The target was immunity protein Imm1 from Pseudonocardiaceae.

Target sequence: MVALRAWYDPDNDDEPIIVGTTADVDTFLDRLQADRAAMQVPPLMQLSRRDAEGWAVLHIGVNTDRGVLAHTDATGSFVTTNGTATDQPLTYDYMGHVREVPGNAEVPLDDVRRAVHEFVITNGARPTSVEWQPDEV

Starting minibinder, the first template: MKERVNAFIFMLAFLKREFNRFKNQNKEKLANDEDFKELKEILEELEKIKEELEEEVDKGDVSEELKEFKDLQEEFHDKLHKLKIYIGRQ

Here is the predicted structure of the unmutated complex.
Amino acid sequence: MVALRAWYDPDNDDEPIIVGTTADVDTFLDRLQADRAAMQVPPLMQLSRRDAEGWAVLHIGVNTDRGVLAHTDATGSFVTTNGTATDQPLTYDYMGHVREVPGNAEVPLDDVRRAVHEFVITNGARPTSVEWQPDEV
Amino acid sequence: MKERVNAFIFMLAFLKREFNRFKNQNKEKLANDEDFKELKEILEELEKIKEELEEEVDKGDVSEELKEFKDLQEEFHDKLHKLKIYIGRQ
């Protein structure tokens, strides 16, 4: 049984929203995509697991038709790459705080959705459906 | 409460990645920079509070400690942002 913790809204940080299915996560991704239109900086959410078997966290940014993923667990941290040379960093808004990602980290939003589905189905494993580059922690 | 603590610990992990990229990209300009030294000190304090939260969350109410952690993360981020602007104009 999958029970991931989703965090997005800085005004409602008292309790996580529980994500157990790919439909649950799609509801969140649709919310981020809709919210993007009213934001100067694209939104980013956190989806995590921590239990007796281990932990993993996925940060998910949504910027209209593109997005970014950052995956961290005990073995290391990675961020998506679109395969191009790095350029100026991009910014996303996590719970009211601006966060930078590498400029080449954005991938098509459809790829983001598939990878997040994979993270949910695997209960926290780093998705294999996108390309990754190491990201220092 | 435990889940809130974990959320903000993971938020710190994201911020540390940003800090490390900035540090590595600007080593010469940051050498002997006093504001950068302050950022390092704040990060050390954040790591100490993180450890305290991880130890105490199962033992009782850590709301005050978590607020301190969140406030210090905001201070760190604000100072990092300001320093990035200053360094970028050098």

Nothing was tested at the bench, and all structures and effects on binding were computed predictions.

## Mutant 1: F14→Q

F14, on the binder's first helix, lay against target L44, H59, R99 and V101. F14→Q seemed to hurt predicted binding severely. No reliable complex emerged, suggesting that a neutral amide could not replace the ring's contacts.

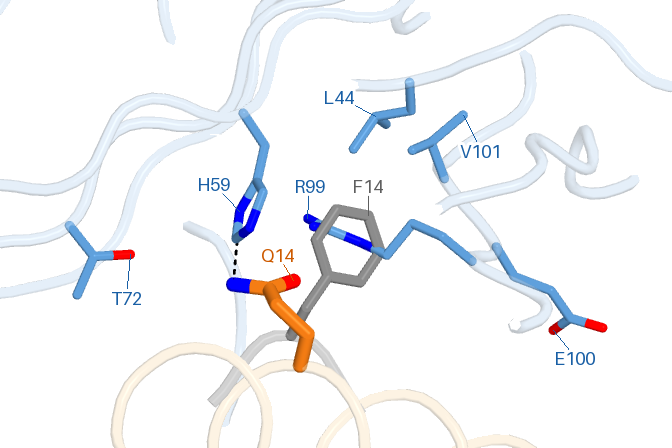
F14→Q near target L44, H59, R99 and V101, with the old side chain gray, the new one orange and target residues blue. These views use one predicted model apiece and draw its polar contacts as dashes; the text goes by what most predictions agree on, which may be fewer bonds.

## Mutant 2: R4→Q/E18→M/K84→R

Binder R4 formed salt bridges with target D13 and D14, while binder E18 and K84 both met target E100. In silico, the substitutions lowered affinity sharply and left the pose uncertain. Losing R4's charge was a plausible cause, though its effect was not isolated.

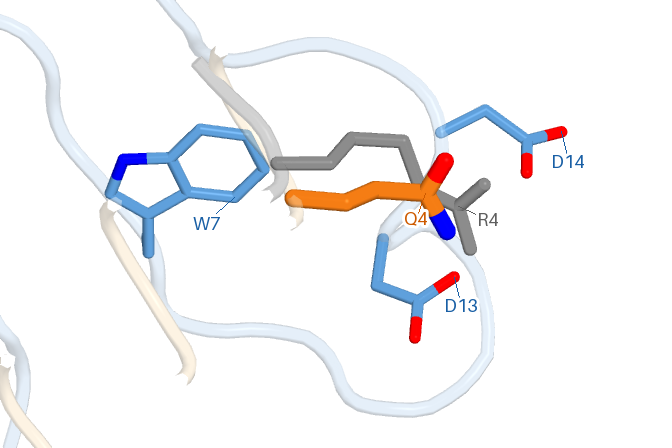
R4→Q, overlaid on the template's pose, beside target W7, D13 and D14.

## Mutant 3: R17→Y/R21→K

Both binder arginines paired with target D135; R17 also hydrogen-bonded to target T72, and R21 to the backbone of target E100. For the modelled complex, this was a strongly affinity-reducing change. The binder could not be placed reliably, perhaps because tyrosine removed one of the charges facing D135.

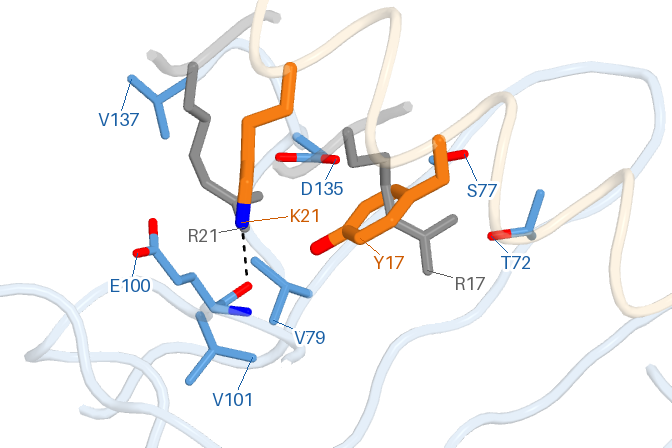
R17→Y/R21→K near target T72, E100, D135 and V137.

## Mutant 4: L15→A/E74→W

Binder L15 touched target R99, and E74, on the binder's third helix, touched target H97. Predicted affinity was severely compromised. Without a dependable pose, the loss of leucine's contact could not be distinguished from possible crowding by tryptophan.

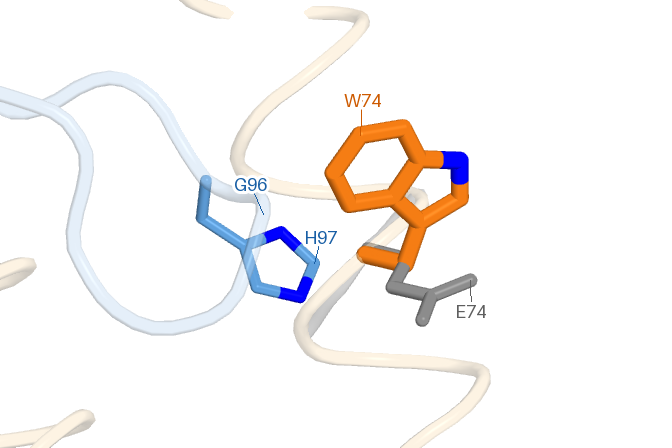
E74→W, overlaid on the template's pose, beside target G96 and H97.

## Mutant 5: F10→T

Binder F10 rested on target strand residues Q46, S48, W55 and V57. F10→T appeared highly detrimental to modelled binding. No convincing arrangement remained, probably because the small, polar threonine could not cover this partly hydrophobic surface.

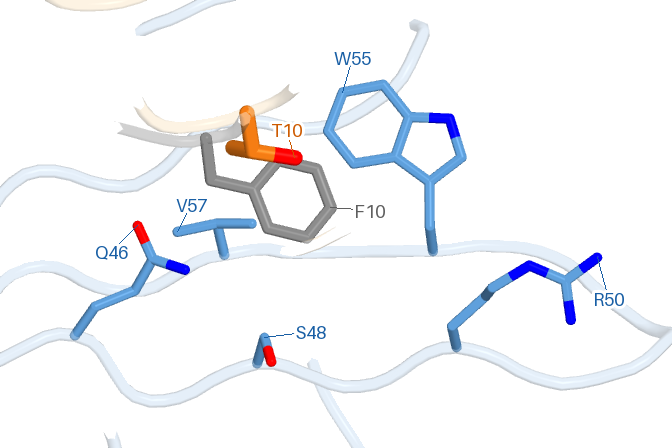
F10→T facing target Q46, S48, W55 and V57.

## Mutant 6: L15→H/K16→M

Binder L15 contacted target R99, whereas binder K16 only grazed target V137. The pair seemed to hurt predicted binding. The pose was unresolved. Both mutants lacking L15 had fared poorly, hinting that leucine helped this template, but each carried a second substitution.

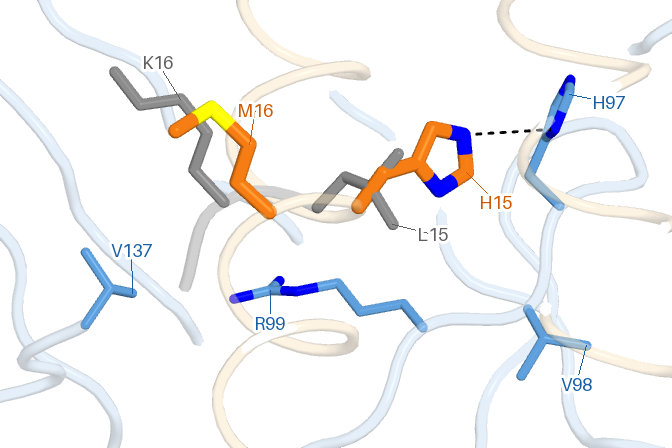
L15→H/K16→M near target H97, R99 and V137.

## Mutant 7: F14→G

F14→G removed the binder side chain that met target L44, H59, R99 and V101. In silico, affinity fell steeply, and the starting design remained the template. No trustworthy pose was found; glycine offered no replacement contacts and may also have loosened the helix.

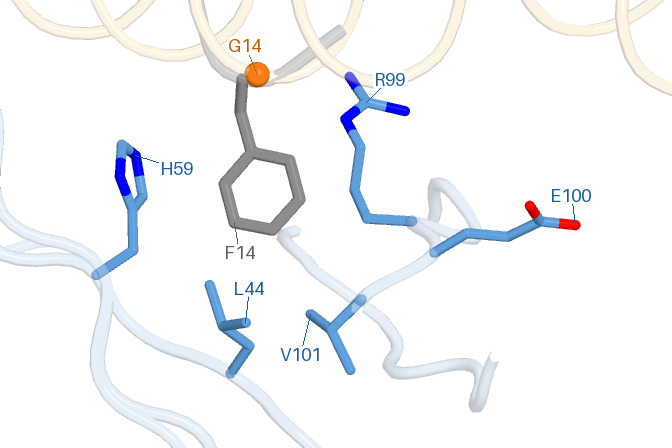
F14→G, overlaid on the template's pose, near target L44, H59, R99 and V101.

## Mutant 8: A7→L/F14→D

Binder A7 touched target W7, and binder F14 occupied the patch around target H59 and R99. For the modelled complex, the pair was a strongly affinity-enhancing change, and the mutant became the template.

Binder L7 reached target M95 as well as W7, while binder D14 hydrogen-bonded to target H59 and Y94. Binder F10 and M11 gained contacts with target R50 and M95, respectively. Leucine probably filled hydrophobic space, and aspartate may have suited the polar rings and nearby R99 in a way that uncharged glutamine and glycine had not. Neither substitution could be credited alone.

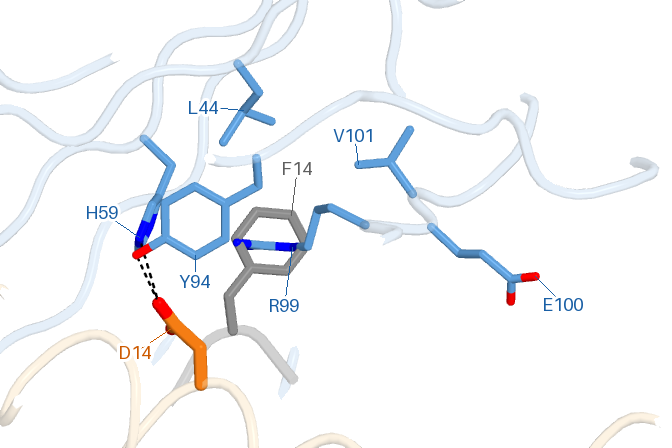
F14→D among target H59, Y94 and R99.

## Mutant 9: R17→Q/E54→A

In the new template, binder R17 touched target V137, and E54, on the binder's second helix, formed a salt bridge with target R50. Predicted affinity was compromised. Q17 kept the V137 contact and hydrogen-bonded to target S77, but A54 made no lasting contact, and binder D14 lost its hydrogen bond to target Y94. These losses may have outweighed the gains, which included salt bridges elsewhere.

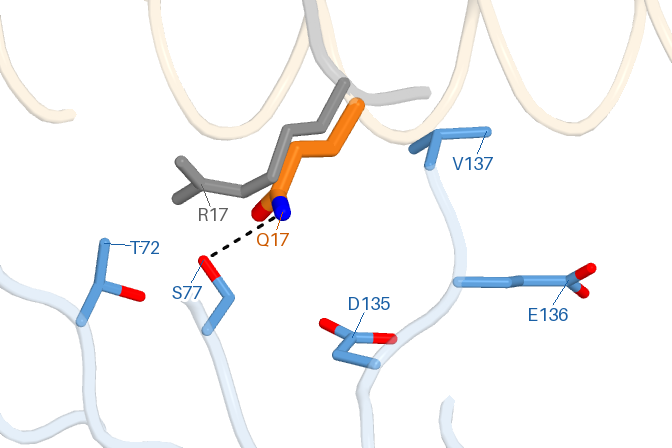
R17→Q near target T72, S77 and V137.

## Mutant 10: E18→Q

Binder E18 now only brushed target V98. E18→Q appeared beneficial to predicted binding and was carried forward. Q18 settled against target R99, and binder R17 reached target T72. Binder D14 lost its hydrogen bonds to target H59 and Y94 but lay against both, and against R99. Removing a negative charge near target E100 may have eased repulsion along this strand.

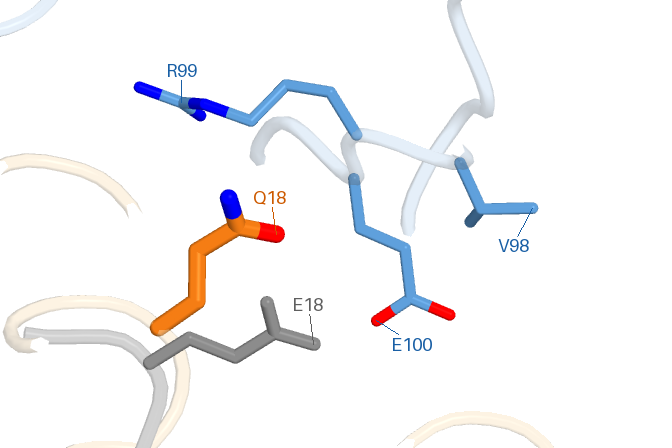
E18→Q beside target V98, R99 and E100.

## Mutant 11: E3→R/R4→K

Binder E3 paired with target R5 and touched W7, while binder R4 engaged both the side chain and backbone of target D13. The substitutions seemed to hurt computed binding badly. The pose became indeterminate. Placing a positive charge opposite R5 was a likely cause, although lysine might also have imitated R4 poorly.

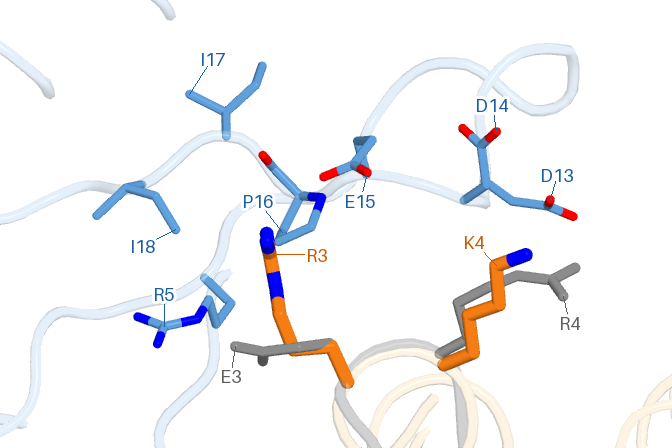
E3→R/R4→K, overlaid on the template's pose, near target R5, D13 and D14.

## Mutant 12: R21→K

Binder R21 held target D135 through a salt bridge and a backbone hydrogen bond, and touched V137. In silico, R21→K left affinity about the same, and the template was retained. Lysine lost the hydrogen bond but kept the salt bridge and lay along target D135, E136 and V137, suggesting that positive charge largely sufficed here.

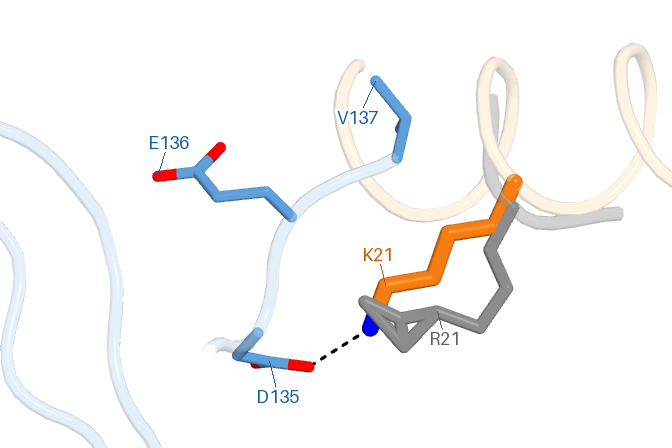
R21→K beside target D135, E136 and V137.

## Mutant 13: I9→L/D14→M/N20→K

Binder I9 skimmed target R50, binder D14 formed a salt bridge with target R99, and binder N20 touched target V137. For the modelled complex, the combination was strongly affinity-reducing.

M14 still met target H59, Y94 and R99 but could form no salt bridge. L9 had no stable contact, K20 scarcely reached V137, and binder N6 and L7 lost hydrogen bonds to target R50 and Q46, respectively. The missing carboxylate was a reasonable suspect, though the other substitutions could have contributed.

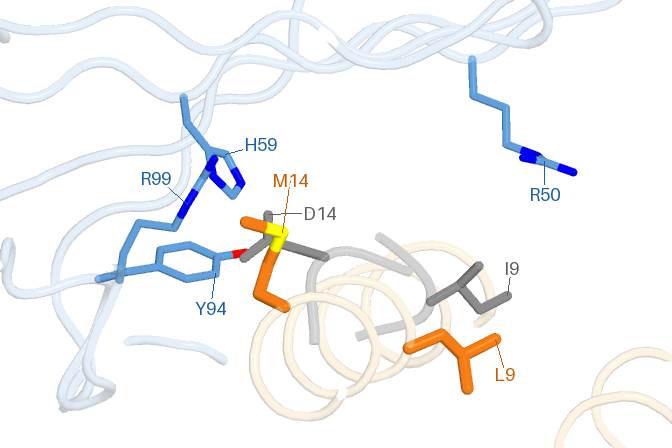
I9→L/D14→M near target R50, H59, Y94 and R99.

## Mutant 14: D14→Q/R17→T/R21→Y

Binder D14 and R21 paired with target R99 and D135, respectively, and binder R17 hydrogen-bonded to target T72. Predicted affinity was heavily compromised. The binder shifted, bringing Q14 to target W55 and V57, T17 to target G76, and Y21 to target E136. The charged side chains had probably helped, together, to hold the helix in register.

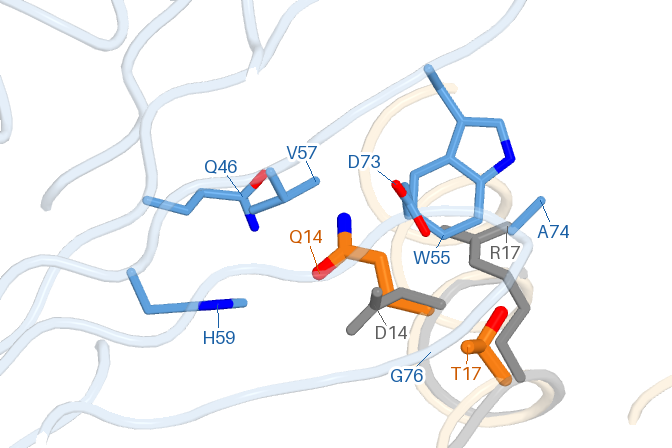
D14→Q/R17→T near target W55, V57 and G76, with the template overlaid on the mutant's pose.

## Mutant 15: E3→D/R21→K/E74→T

Binder E3 paired with target R5, binder R21 paired with target D135, and binder E74 touched target H97. The combination appeared beneficial to modelled binding and became the template.

Both salt bridges and the H97 contact survived, and D3 additionally touched target P16. Since R21→K alone had been neutral, the gain probably involved D3 or T74, but the small contact changes did not clearly explain it.

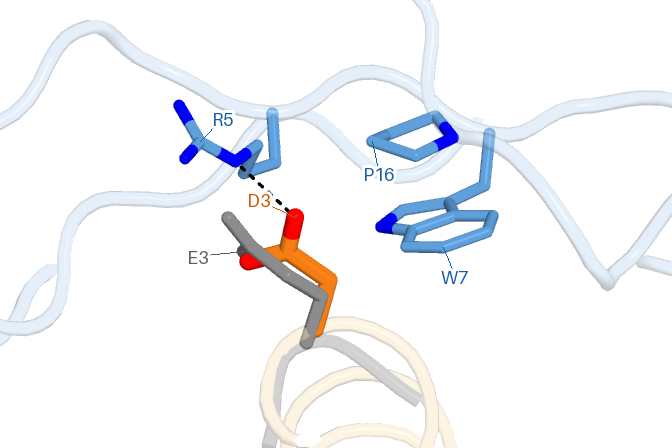
E3→D beside target R5, W7 and P16.

## Mutant 16: L7→F/I9→L/K21→R

Binder L7 lay against target W7, binder I9 grazed target R50, and binder K21 paired with target D135. Together, the substitutions seemed to matter little for predicted binding and were not kept. F7 touched target W7, Q46 and M95, R21 regained its hydrogen bond to the D135 backbone, and L9 found no steady partner. Position 7 apparently had room for a ring, though the added contacts brought no net gain.

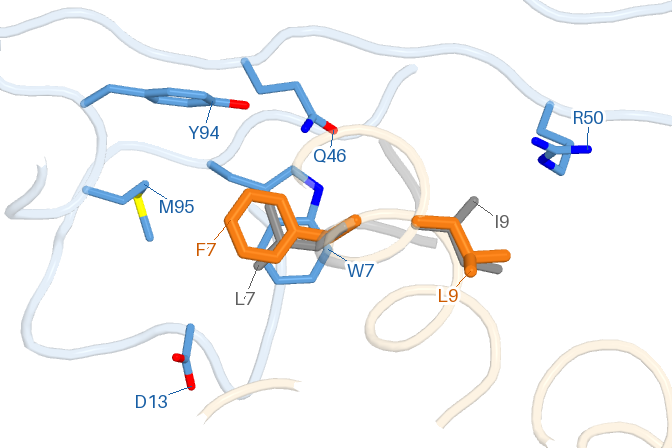
L7→F/I9→L near target W7, Q46, R50 and M95.

## What the predictions favored

The best design was mutant 15, which carried E3→D/A7→L/F14→D/E18→Q/R21→K/E74→T and was predicted to bind far better than the starting design.

Final sequence: MKDRVNLFIFMLADLKRQFNKFKNQNKEKLANDEDFKELKEILEELEKIKEELEEEVDKGDVSEELKEFKDLQTEFHDKLHKLKIYIGRQ

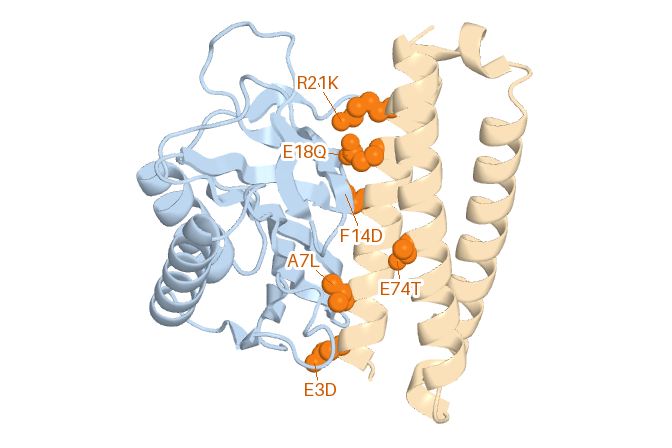
The final complex, with the target pale blue, the binder pale orange and side chains that differ from the start as orange spheres.

The predictions favored a first helix with a hydrophobic center and matched charges on either side. In the center, they preferred a large nonpolar residue at binder position 7 against target W7, and the ring of F10 over target W55 and V57, with binder M11 alongside target Y94 and M95. On one side, an acid at position 3 faced target R5, and arginine at 4 faced target D13 and D14. On the other, aspartate at 14, introduced together with L7, met target H59, Y94 and R99, followed by arginine at 17 near target T72, neutral glutamine at 18, and lysine or arginine at 21 opposite target D135. From the other helices, binder E54 and K70 paired with target R50 and D13, respectively, while binder T74 and H77 touched target H97.

The predictions argued against a small polar residue at position 10 and against glutamine or glycine at 14. Less directly, through combined substitutions, they also disfavored methionine at 14, a positive charge at 3, and the loss of binder R4, R17 or E54.